Designing a nanobody against a Pseudoalteromonas DUF218 protein

The target is a DUF218 domain-containing protein from Pseudoalteromonas.

Target sequence: MKENESHAIIVLGSPNYNDGRLSLIAKSRCDKAFQLYVQYPGSKVLCTGGFGEHFNTSRFAHGKLTKAYLIELGVPENAFLEIAQSRFTFEDATMSMPILTANNIKKATIVSSEFHIKRVEYVFSNLISNIELNYLAATTPLDKAELDVLCQHEAKAMIREKQNIASTKV

Starting nanobody, numbered sequentially along the chain: QVQLVESGGGMVQPGGSLRLSCAASGFTFRKYSFSWVRRAPGKGPEWVSTITSSGSLINYADSVKGRFTISRDNAKNTLYLQMNSLKPEDTALYYCAALGRSLPQGHWGQGTQVTVSS

Here is the predicted structure of the unmutated complex.
Amino acid sequence: MKENESHAIIVLGSPNYNDGRLSLIAKSRCDKAFQLYVQYPGSKVLCTGGFGEHFNTSRFAHGKLTKAYLIELGVPENAFLEIAQSRFTFEDATMSMPILTANNIKKATIVSSEFHIKRVEYVFSNLISNIELNYLAATTPLDKAELDVLCQHEAKAMIREKQNIASTKV
Amino acid sequence: QVQLVESGGGMVQPGGSLRLSCAASGFTFRKYSFSWVRRAPGKGPEWVSTITSSGSLINYADSVKGRFTISRDNAKNTLYLQMNSLKPEDTALYYCAALGRSLPQGHWGQGTQVTVSS
Repeated sequence: MKENESHAIIVLGSPNYNDGRLSLIAKSRCDKAFQLYVQYPGSKVLCTGGFGEHFNTSRFAHGKLTKAYLIELGVPENAFLEIAQSRFTFEDATMSMPILTANNIKKATIVSSEFHIKRVEYVFSNLISNIELNYLAATTPLDKAELDVLCQHEAKAMIREKQNIASTKV
Repeated sequence: QVQLVESGGGMVQPGGSLRLSCAASGFTFRKYSFSWVRRAPGKGPEWVSTITSSGSLINYADSVKGRFTISRDNAKNTLYLQMNSLKPEDTALYYCAALGRSLPQGHWGQGTQVTVSS
């Protein structure tokens, strides 16, 4: 079974605990990305997420933490591309693009959460061209009340994202 | 030479049970994560279950949770999949996969056929 080494799985970061423990959201995204890797071995893996006061205050970049988790699951270290040390969704796309280009990636599957995937699709499709983009949502392991709060945040964030992207095209 | 050989497939009626085995050779078994993957007729690969090298993480696809159990015997270099309460939807070629630091694209067996029909 031959892999397509021009395919990248991009695992989008999420906030982690101050001590660097991954959240249930982050683990669910990693688990989904790992399942995809097993189905399409030979794919490259790009982890996103650096540092930020409300994102990651631990001593390691978020993408390094998710990389370590994926290695524990069994993803070989040579599958990983350079980590995109992004702080938010816009930077997930802008920092990933040069890494994908440098590695001759032709097709990318962006893995995020069900509550976030619509904004991810909006941002990535507007900022990355010349690469076939696919999107995969991990089921969020949170109760309905917590999930509803995240969905409400996403609706507001989408409005701001549309404004931000429209202003960059002017 | 790295080898993974699946066995234990066969024909079974709905509600039945099968135990698949994957015998490994040519590498240090205990250092690898193992997965079962299946391919139903006319469909792409579907991940079924994974057990990590330490055994600390065991995961299942939602479609098999509660019915299938993955296990490993490091002394025998063998991976297992106990399949209970089998359904026609479980009909597929089942193959095992080894993933780890020394196998950059993983290694796969040739598979064992499971057919569930009345």

Every structure and outcome here is a computed prediction, with nothing measured in a laboratory.

1. The binder's Ser33, in CDR1, hydrogen-bonds to the backbone of target Leu73. What happens when S33T adds a methyl group beside the hydroxyl? Prediction: The candidate ranks about level with the starting design, which stays in place. Thr33 makes the same hydrogen bond, although binder Leu57 loses contact with target Leu73. The shared hydroxyl probably lets either residue do this job.

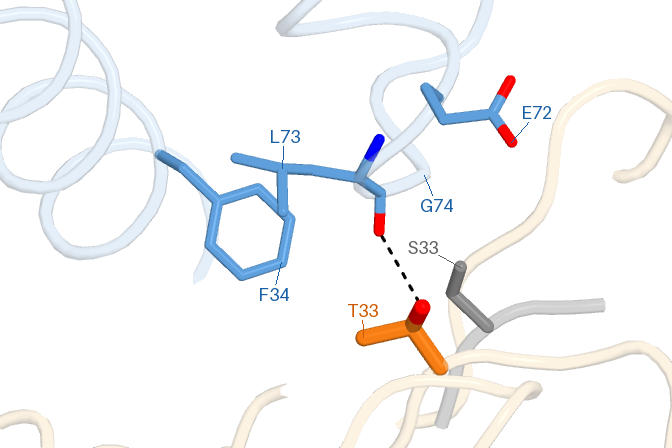
S33T beside target Phe34, Glu72, Leu73 and Gly74, with the old side chain gray, the new one orange and target residues blue. Throughout, dashed lines are the polar contacts of just the one model drawn; some don't hold up in repeat predictions, and the text doesn't count them.

2. Leu103, in the binder's CDR3, has no steady contact with the target. How does L103W, with its much larger side chain, fare? Prediction: It ranks far worse and is dropped. The model cannot place this binder with confidence, so there are no contacts to explain the result. Tryptophan may crowd the target or change the shape of the loop.

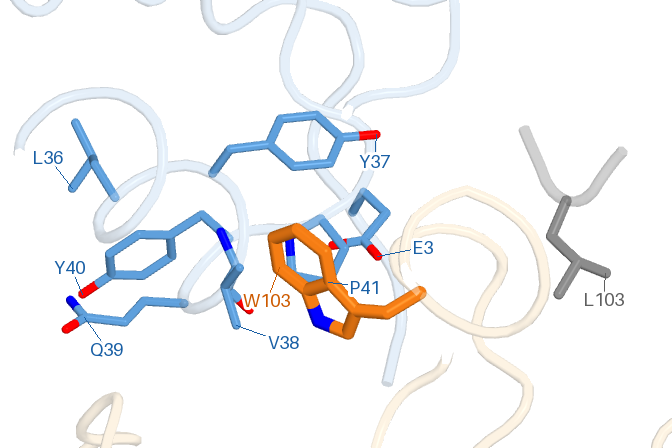
L103W laid onto the earlier design's pose, near target residues including Tyr37, Val38 and Pro41.

3. S33Y moves the hydroxyl of binder Ser33, which bonds to the target's Leu73 backbone, to the far end of an aromatic ring. What does that do? Prediction: By the model, the candidate is far less likely to bind, and Ser33 stays. No reliable pose emerges. Since threonine is tolerated, the site seems to need its hydroxyl on a short side chain.

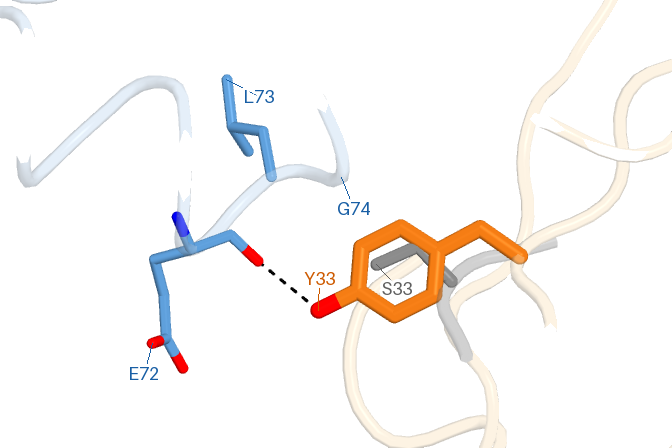
S33Y with target Glu72, Leu73 and Gly74.

4. The binder's Ser35, in CDR1, only grazes target Phe34 and Val38. How does S35L, a larger and hydrophobic replacement, suit these neighbors? Prediction: It is expected to diminish binding sharply and is not kept. The binder's position becomes uncertain. Leucine matches the chemistry of this patch, but there may be too little room for it.

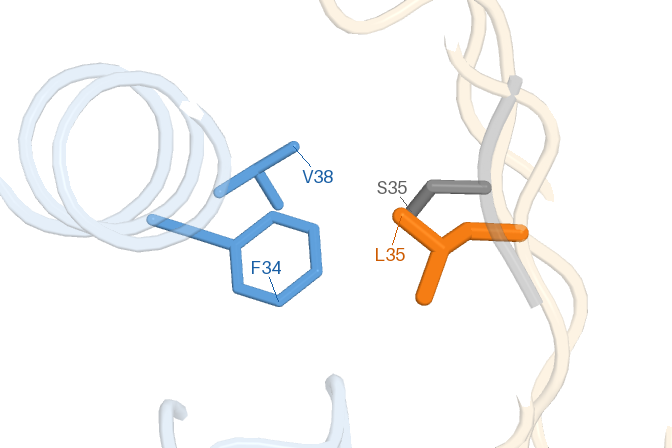
S35L with target Phe34 and Val38.

5. Gln105, in the binder's CDR3, hydrogen-bonds to target Glu5. What follows from Q105E, which keeps the shape and adds a negative charge? Prediction: The ranking hardly moves, and the starting design is retained. Glu105 loses the bond to Glu5, as might be expected of two acids, and only brushes target Pro41. This suggests that the glutamine's hydrogen bond contributes little by itself.

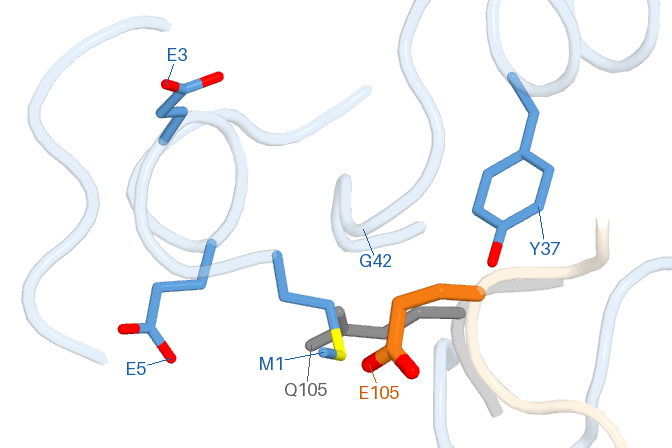
Q105E with target Met1, Glu3, Glu5, Tyr37 and Gly42.

6. Q105Y exchanges the same binder glutamine, the partner of target Glu5, for an aromatic ring with a hydroxyl. Where does this candidate rank? Prediction: It ranks far better and becomes the best design so far. Tyr105 keeps a hydrogen bond to Glu5 and also lies against target Met1, Lys2, Glu5 and Gly42. Binder Pro104 gains a backbone hydrogen bond with target Gly42, binder Leu57 reaches target Tyr69, and binder Leu99 trades target Tyr37 for Val38. The ring probably helps by covering more surface near the target's N-terminus and steadying the loop.

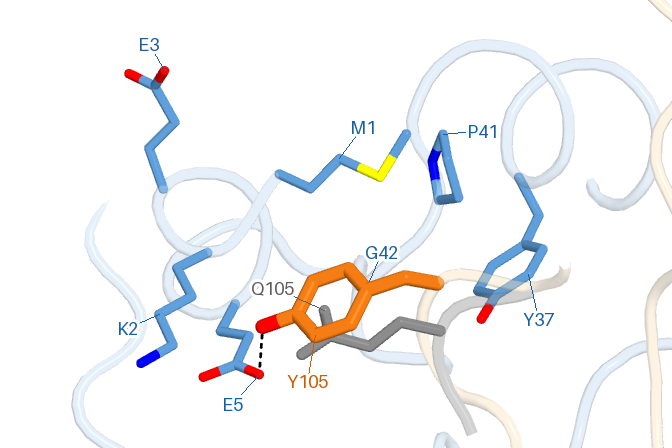
Q105Y with target residues including Met1, Lys2, Glu5 and Gly42.

7. In the design carrying Tyr105, CDR3 residue Gly100 shares a backbone-to-backbone hydrogen bond with target Gly74. What is the effect of G100F? Prediction: Binding is far less likely, by the model, so glycine stays. The complex has no dependable arrangement. A bond between backbones requires a close approach, which a phenyl ring may obstruct, and the loop may also need glycine's flexibility.

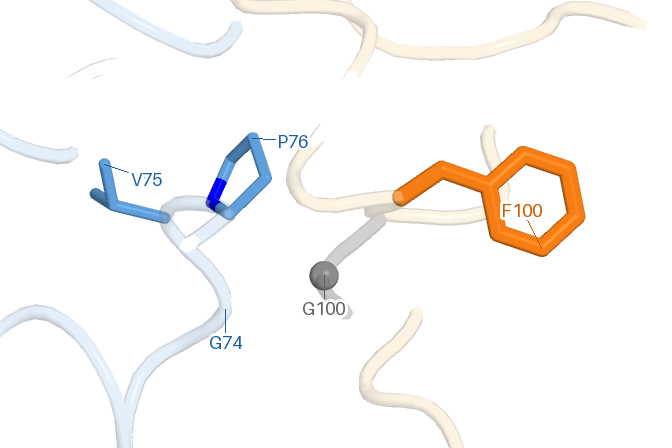
G100F laid onto the earlier design's pose, with target Gly74, Val75 and Pro76.

8. S33A keeps binder position 33 small but removes the hydroxyl that meets the backbone of target Leu73. How does it compare with the best design so far? Prediction: It ranks far worse and is set aside. The model finds no convincing placement. Taken with the threonine and tyrosine results, this suggests that position 33 needs both a short side chain and a hydroxyl.

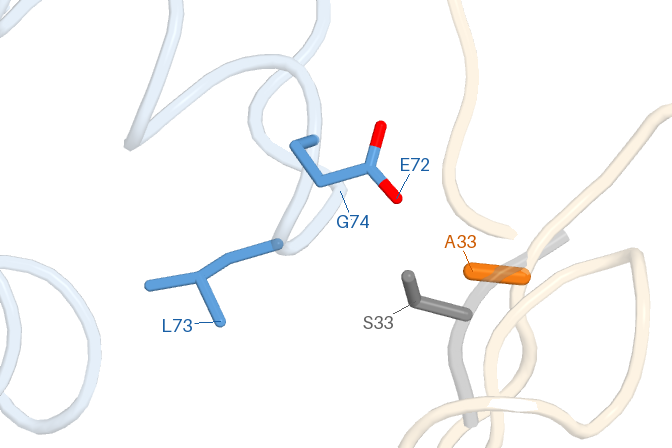
S33A with target Glu72, Leu73 and Gly74.

9. Binder Tyr105 touches target Met1, Lys2 and Gly42 and hydrogen-bonds to Glu5. What happens when Y105G removes its side chain? Prediction: The replacement is predicted to diminish binding greatly, and tyrosine is retained. Gly105 only skims target Tyr37, Pro41 and Gly42, while binder Pro104 loses its hydrogen bonds to Tyr37 and Gly42. New contacts from binder Pro45 to target Gln39 and Tyr40, and from binder Leu99 to target Gly74, do not compensate. Tyrosine appears to support its neighbor's bonds as well as making its own.

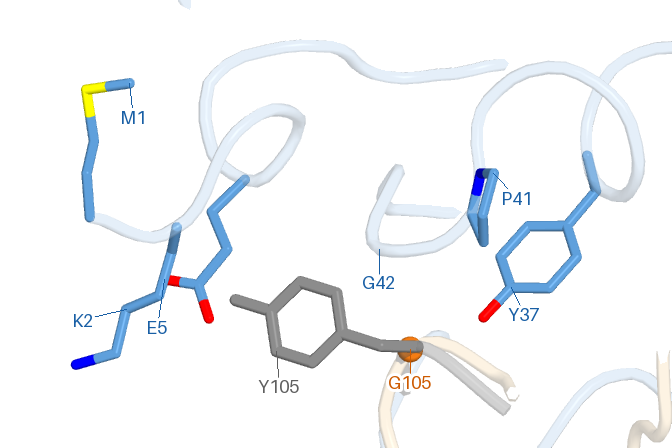
Y105G with target residues including Met1, Lys2, Glu5 and Gly42.

10. Thr52, in the binder's CDR2, rests against target Leu73. How does T52H, which puts a polar ring there, turn out? Prediction: The candidate ranks far worse and is discarded. Its pose is too uncertain for contacts to be read. Histidine may be too bulky for a spot where compact threonine fits against the leucine.

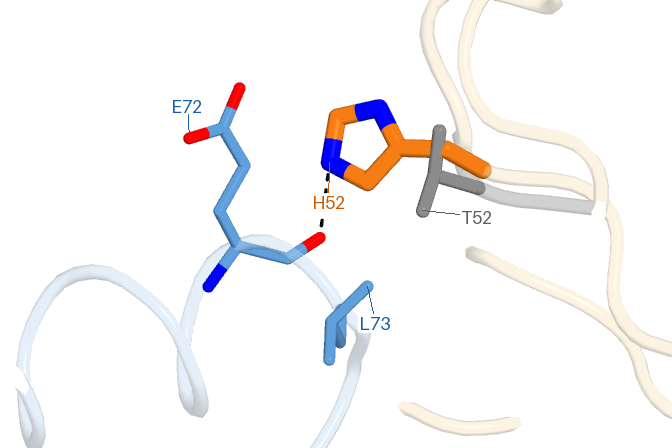
T52H with target Glu72 and Leu73.

11. Nearby in CDR2, binder Thr50 sits against target Phe34. What does T50M, with a long, flexible hydrophobic chain, do here? Prediction: The model makes this candidate far less likely to bind, so Thr50 remains. No trustworthy complex is produced. Methionine often pairs well with aromatic rings, so the difficulty may be its length or the loss of threonine's branch and hydroxyl.

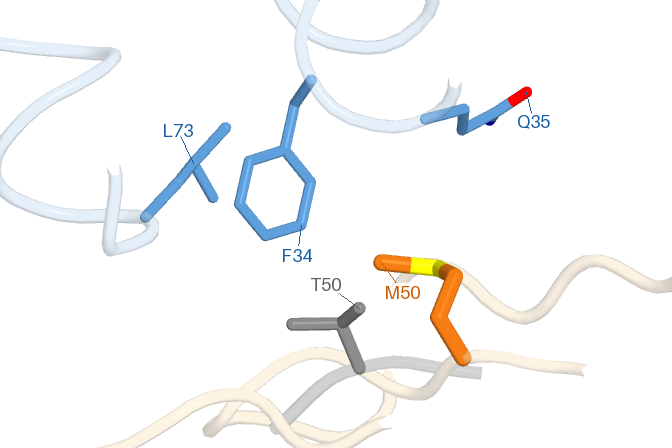
T50M with target Phe34, Gln35 and Leu73.

12. T50F places an aromatic ring where binder Thr50 meets the ring of target Phe34. How is that pairing judged? Prediction: It ranks far worse and is not carried forward. The binder has no well-defined position on the target. With both a flexible and a rigid large residue faring badly, limited space at position 50 is a plausible reason.

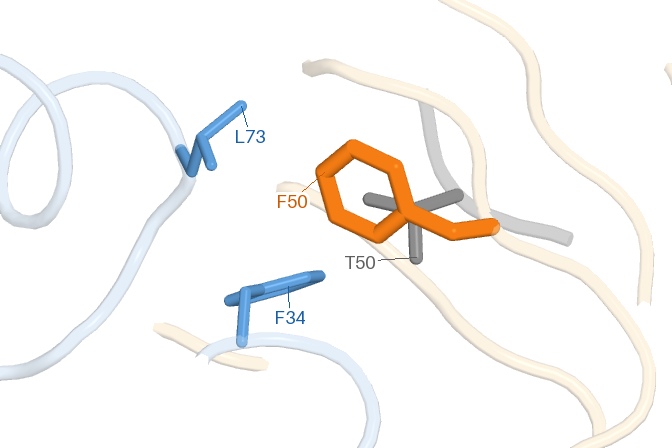
T50F with target Phe34 and Leu73.

13. In the best design so far, CDR3 residue Leu99 contacts target Phe34 and Val38. What comes of L99F, a broader and flatter hydrophobic side chain? Prediction: It is predicted to boost binding, and Phe99 joins Tyr105 in the best design so far. The ring lies against target Tyr37, Val38, Pro41 and Gly74, giving up the contact with Phe34. It probably spans this largely nonpolar patch more fully than leucine does.

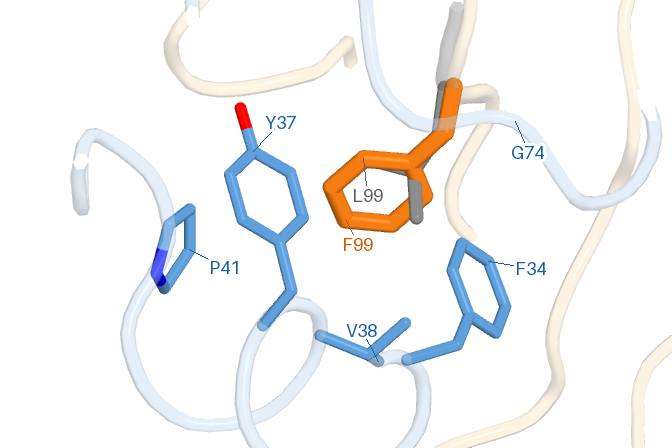
L99F with target Phe34, Tyr37, Val38, Pro41 and Gly74.

14. Binder Phe99 now sits among target Tyr37, Val38, Pro41 and Gly74. How does F99R, which is long and positively charged, perform there? Prediction: By the model, it is far less likely to bind, and phenylalanine stays. No clear binding pose is found. Leucine and phenylalanine are both accommodated, so the likely cost is burying a charge among nonpolar neighbors.

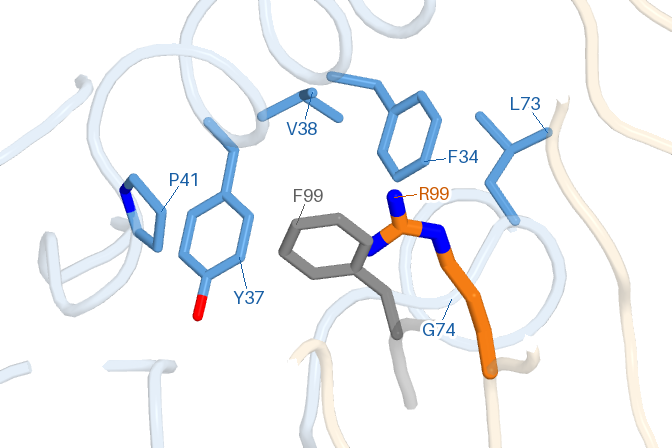
F99R with target residues including Tyr37, Val38, Pro41 and Gly74.

15. T52F puts a nonpolar ring in place of binder Thr52, which leans on target Leu73. What is the result? Prediction: The candidate ranks far worse, so Thr52 is kept. Phe52 touches both Phe34 and Leu73 of the target, and binder Arg101 gains a salt bridge with target Glu77. However, binder Trp47 and Ser56 lose their hydrogen bonds to target Gln39 and Glu72, respectively, and binder Leu57 leaves target Tyr69. As with histidine, bulk is the likely problem: the ring seems to gain local contact by unsettling the surrounding interface.

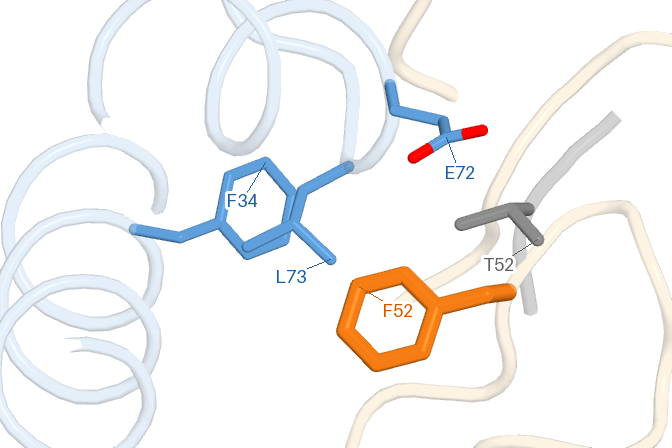
T52F with target Phe34, Glu72 and Leu73.

16. The binder's Leu103 now makes only glancing contact with target Tyr37 and Pro76. What happens when L103S makes it small and polar? Prediction: The ranking is essentially unchanged, and the best design so far keeps leucine. Ser103 just brushes Pro76. This side chain appears to add little to the interface, although the tryptophan result suggests a limit on its size.

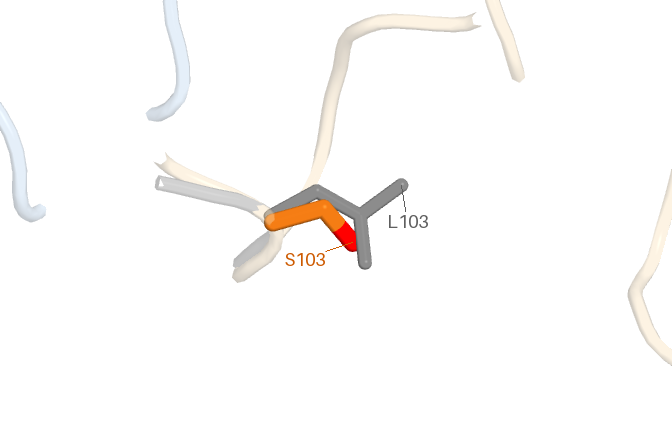
L103S, with no target residue close enough to be drawn.

17. G100V adds a short, branched side chain to binder Gly100, whose backbone bonds with that of target Gly74. How does this candidate compare? Prediction: It ranks worse, and glycine is retained. Val100 loses that bond and only lightly touches target Gly74 and Pro76. Binder Pro104 also loses its hydrogen bonds to target Tyr37 and Gly42, even as binder Arg101 gains contact with target Ile71 and a salt bridge to Glu77. Together with G100F, this suggests that a side chain here disturbs how the CDR3 backbone meets the target.

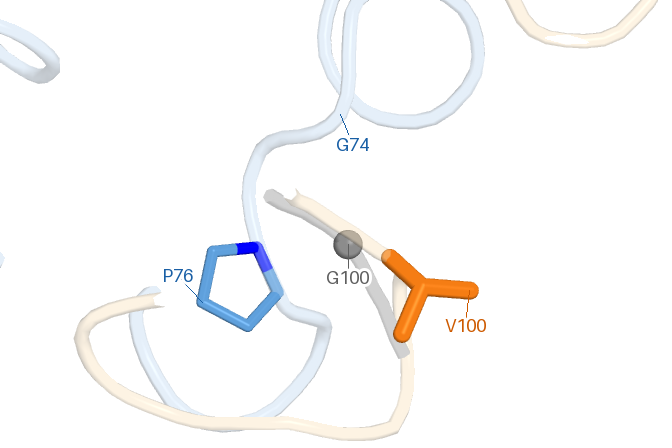
G100V with target Gly74 and Pro76.

The best design overall is L99F+Q105Y. It ranks far better than the starting nanobody, and its interface is predicted with confidence.

Final sequence: QVQLVESGGGMVQPGGSLRLSCAASGFTFRKYSFSWVRRAPGKGPEWVSTITSSGSLINYADSVKGRFTISRDNAKNTLYLQMNSLKPEDTALYYCAAFGRSLPYGHWGQGTQVTVSS

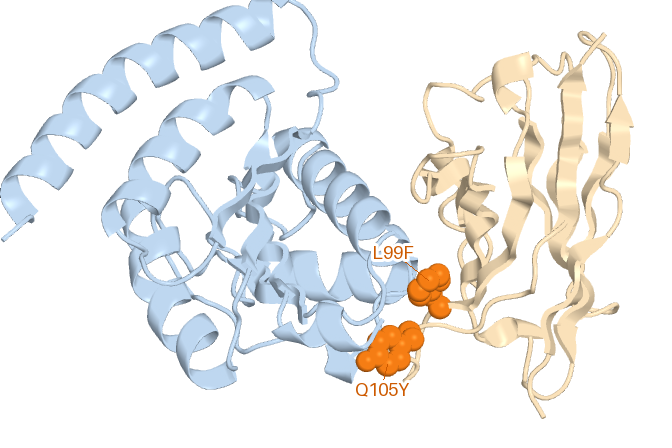
The whole final complex, with the target pale blue, the binder pale orange and the side chains of L99F+Q105Y as orange spheres.

Against this target, the predictions favor two aromatic residues in the binder's CDR3. Position 99 suits a hydrophobic ring that covers target Tyr37, Val38, Pro41 and Gly74. Position 105 suits tyrosine, which lies against the target's N-terminal residues and Gly42 while hydrogen-bonding to Glu5. Between them, the loop uses its backbone: binder Gly100 bonds to target Gly74, binder Arg101 to target Glu77, and binder Pro104 to target Tyr37 and Gly42. Glycine is preferred at 100, while 103 accepts leucine or serine.

In CDR1 and CDR2, the predictions favor small residues facing target Phe34, Val38 and Leu73: serine or threonine at binder position 33, serine at 35, and threonine at 50 and 52. Other modelled contacts come from positions that no candidate tests. Binder Ser54 and Ser56 bond to target Glu72, binder Leu57 meets target Tyr69 and Leu73, and the framework's Pro45, Trp47 and Trp108 together cover target Gln35, Val38, Gln39 and Pro41.

The predictions argue against bulky replacements at binder positions 33, 35, 50, 52 and 100, tryptophan at 103, arginine at 99, and removal of the hydroxyl at 33 or the side chain at 105. They favor added contact that leaves the interface's backbone hydrogen bonds intact.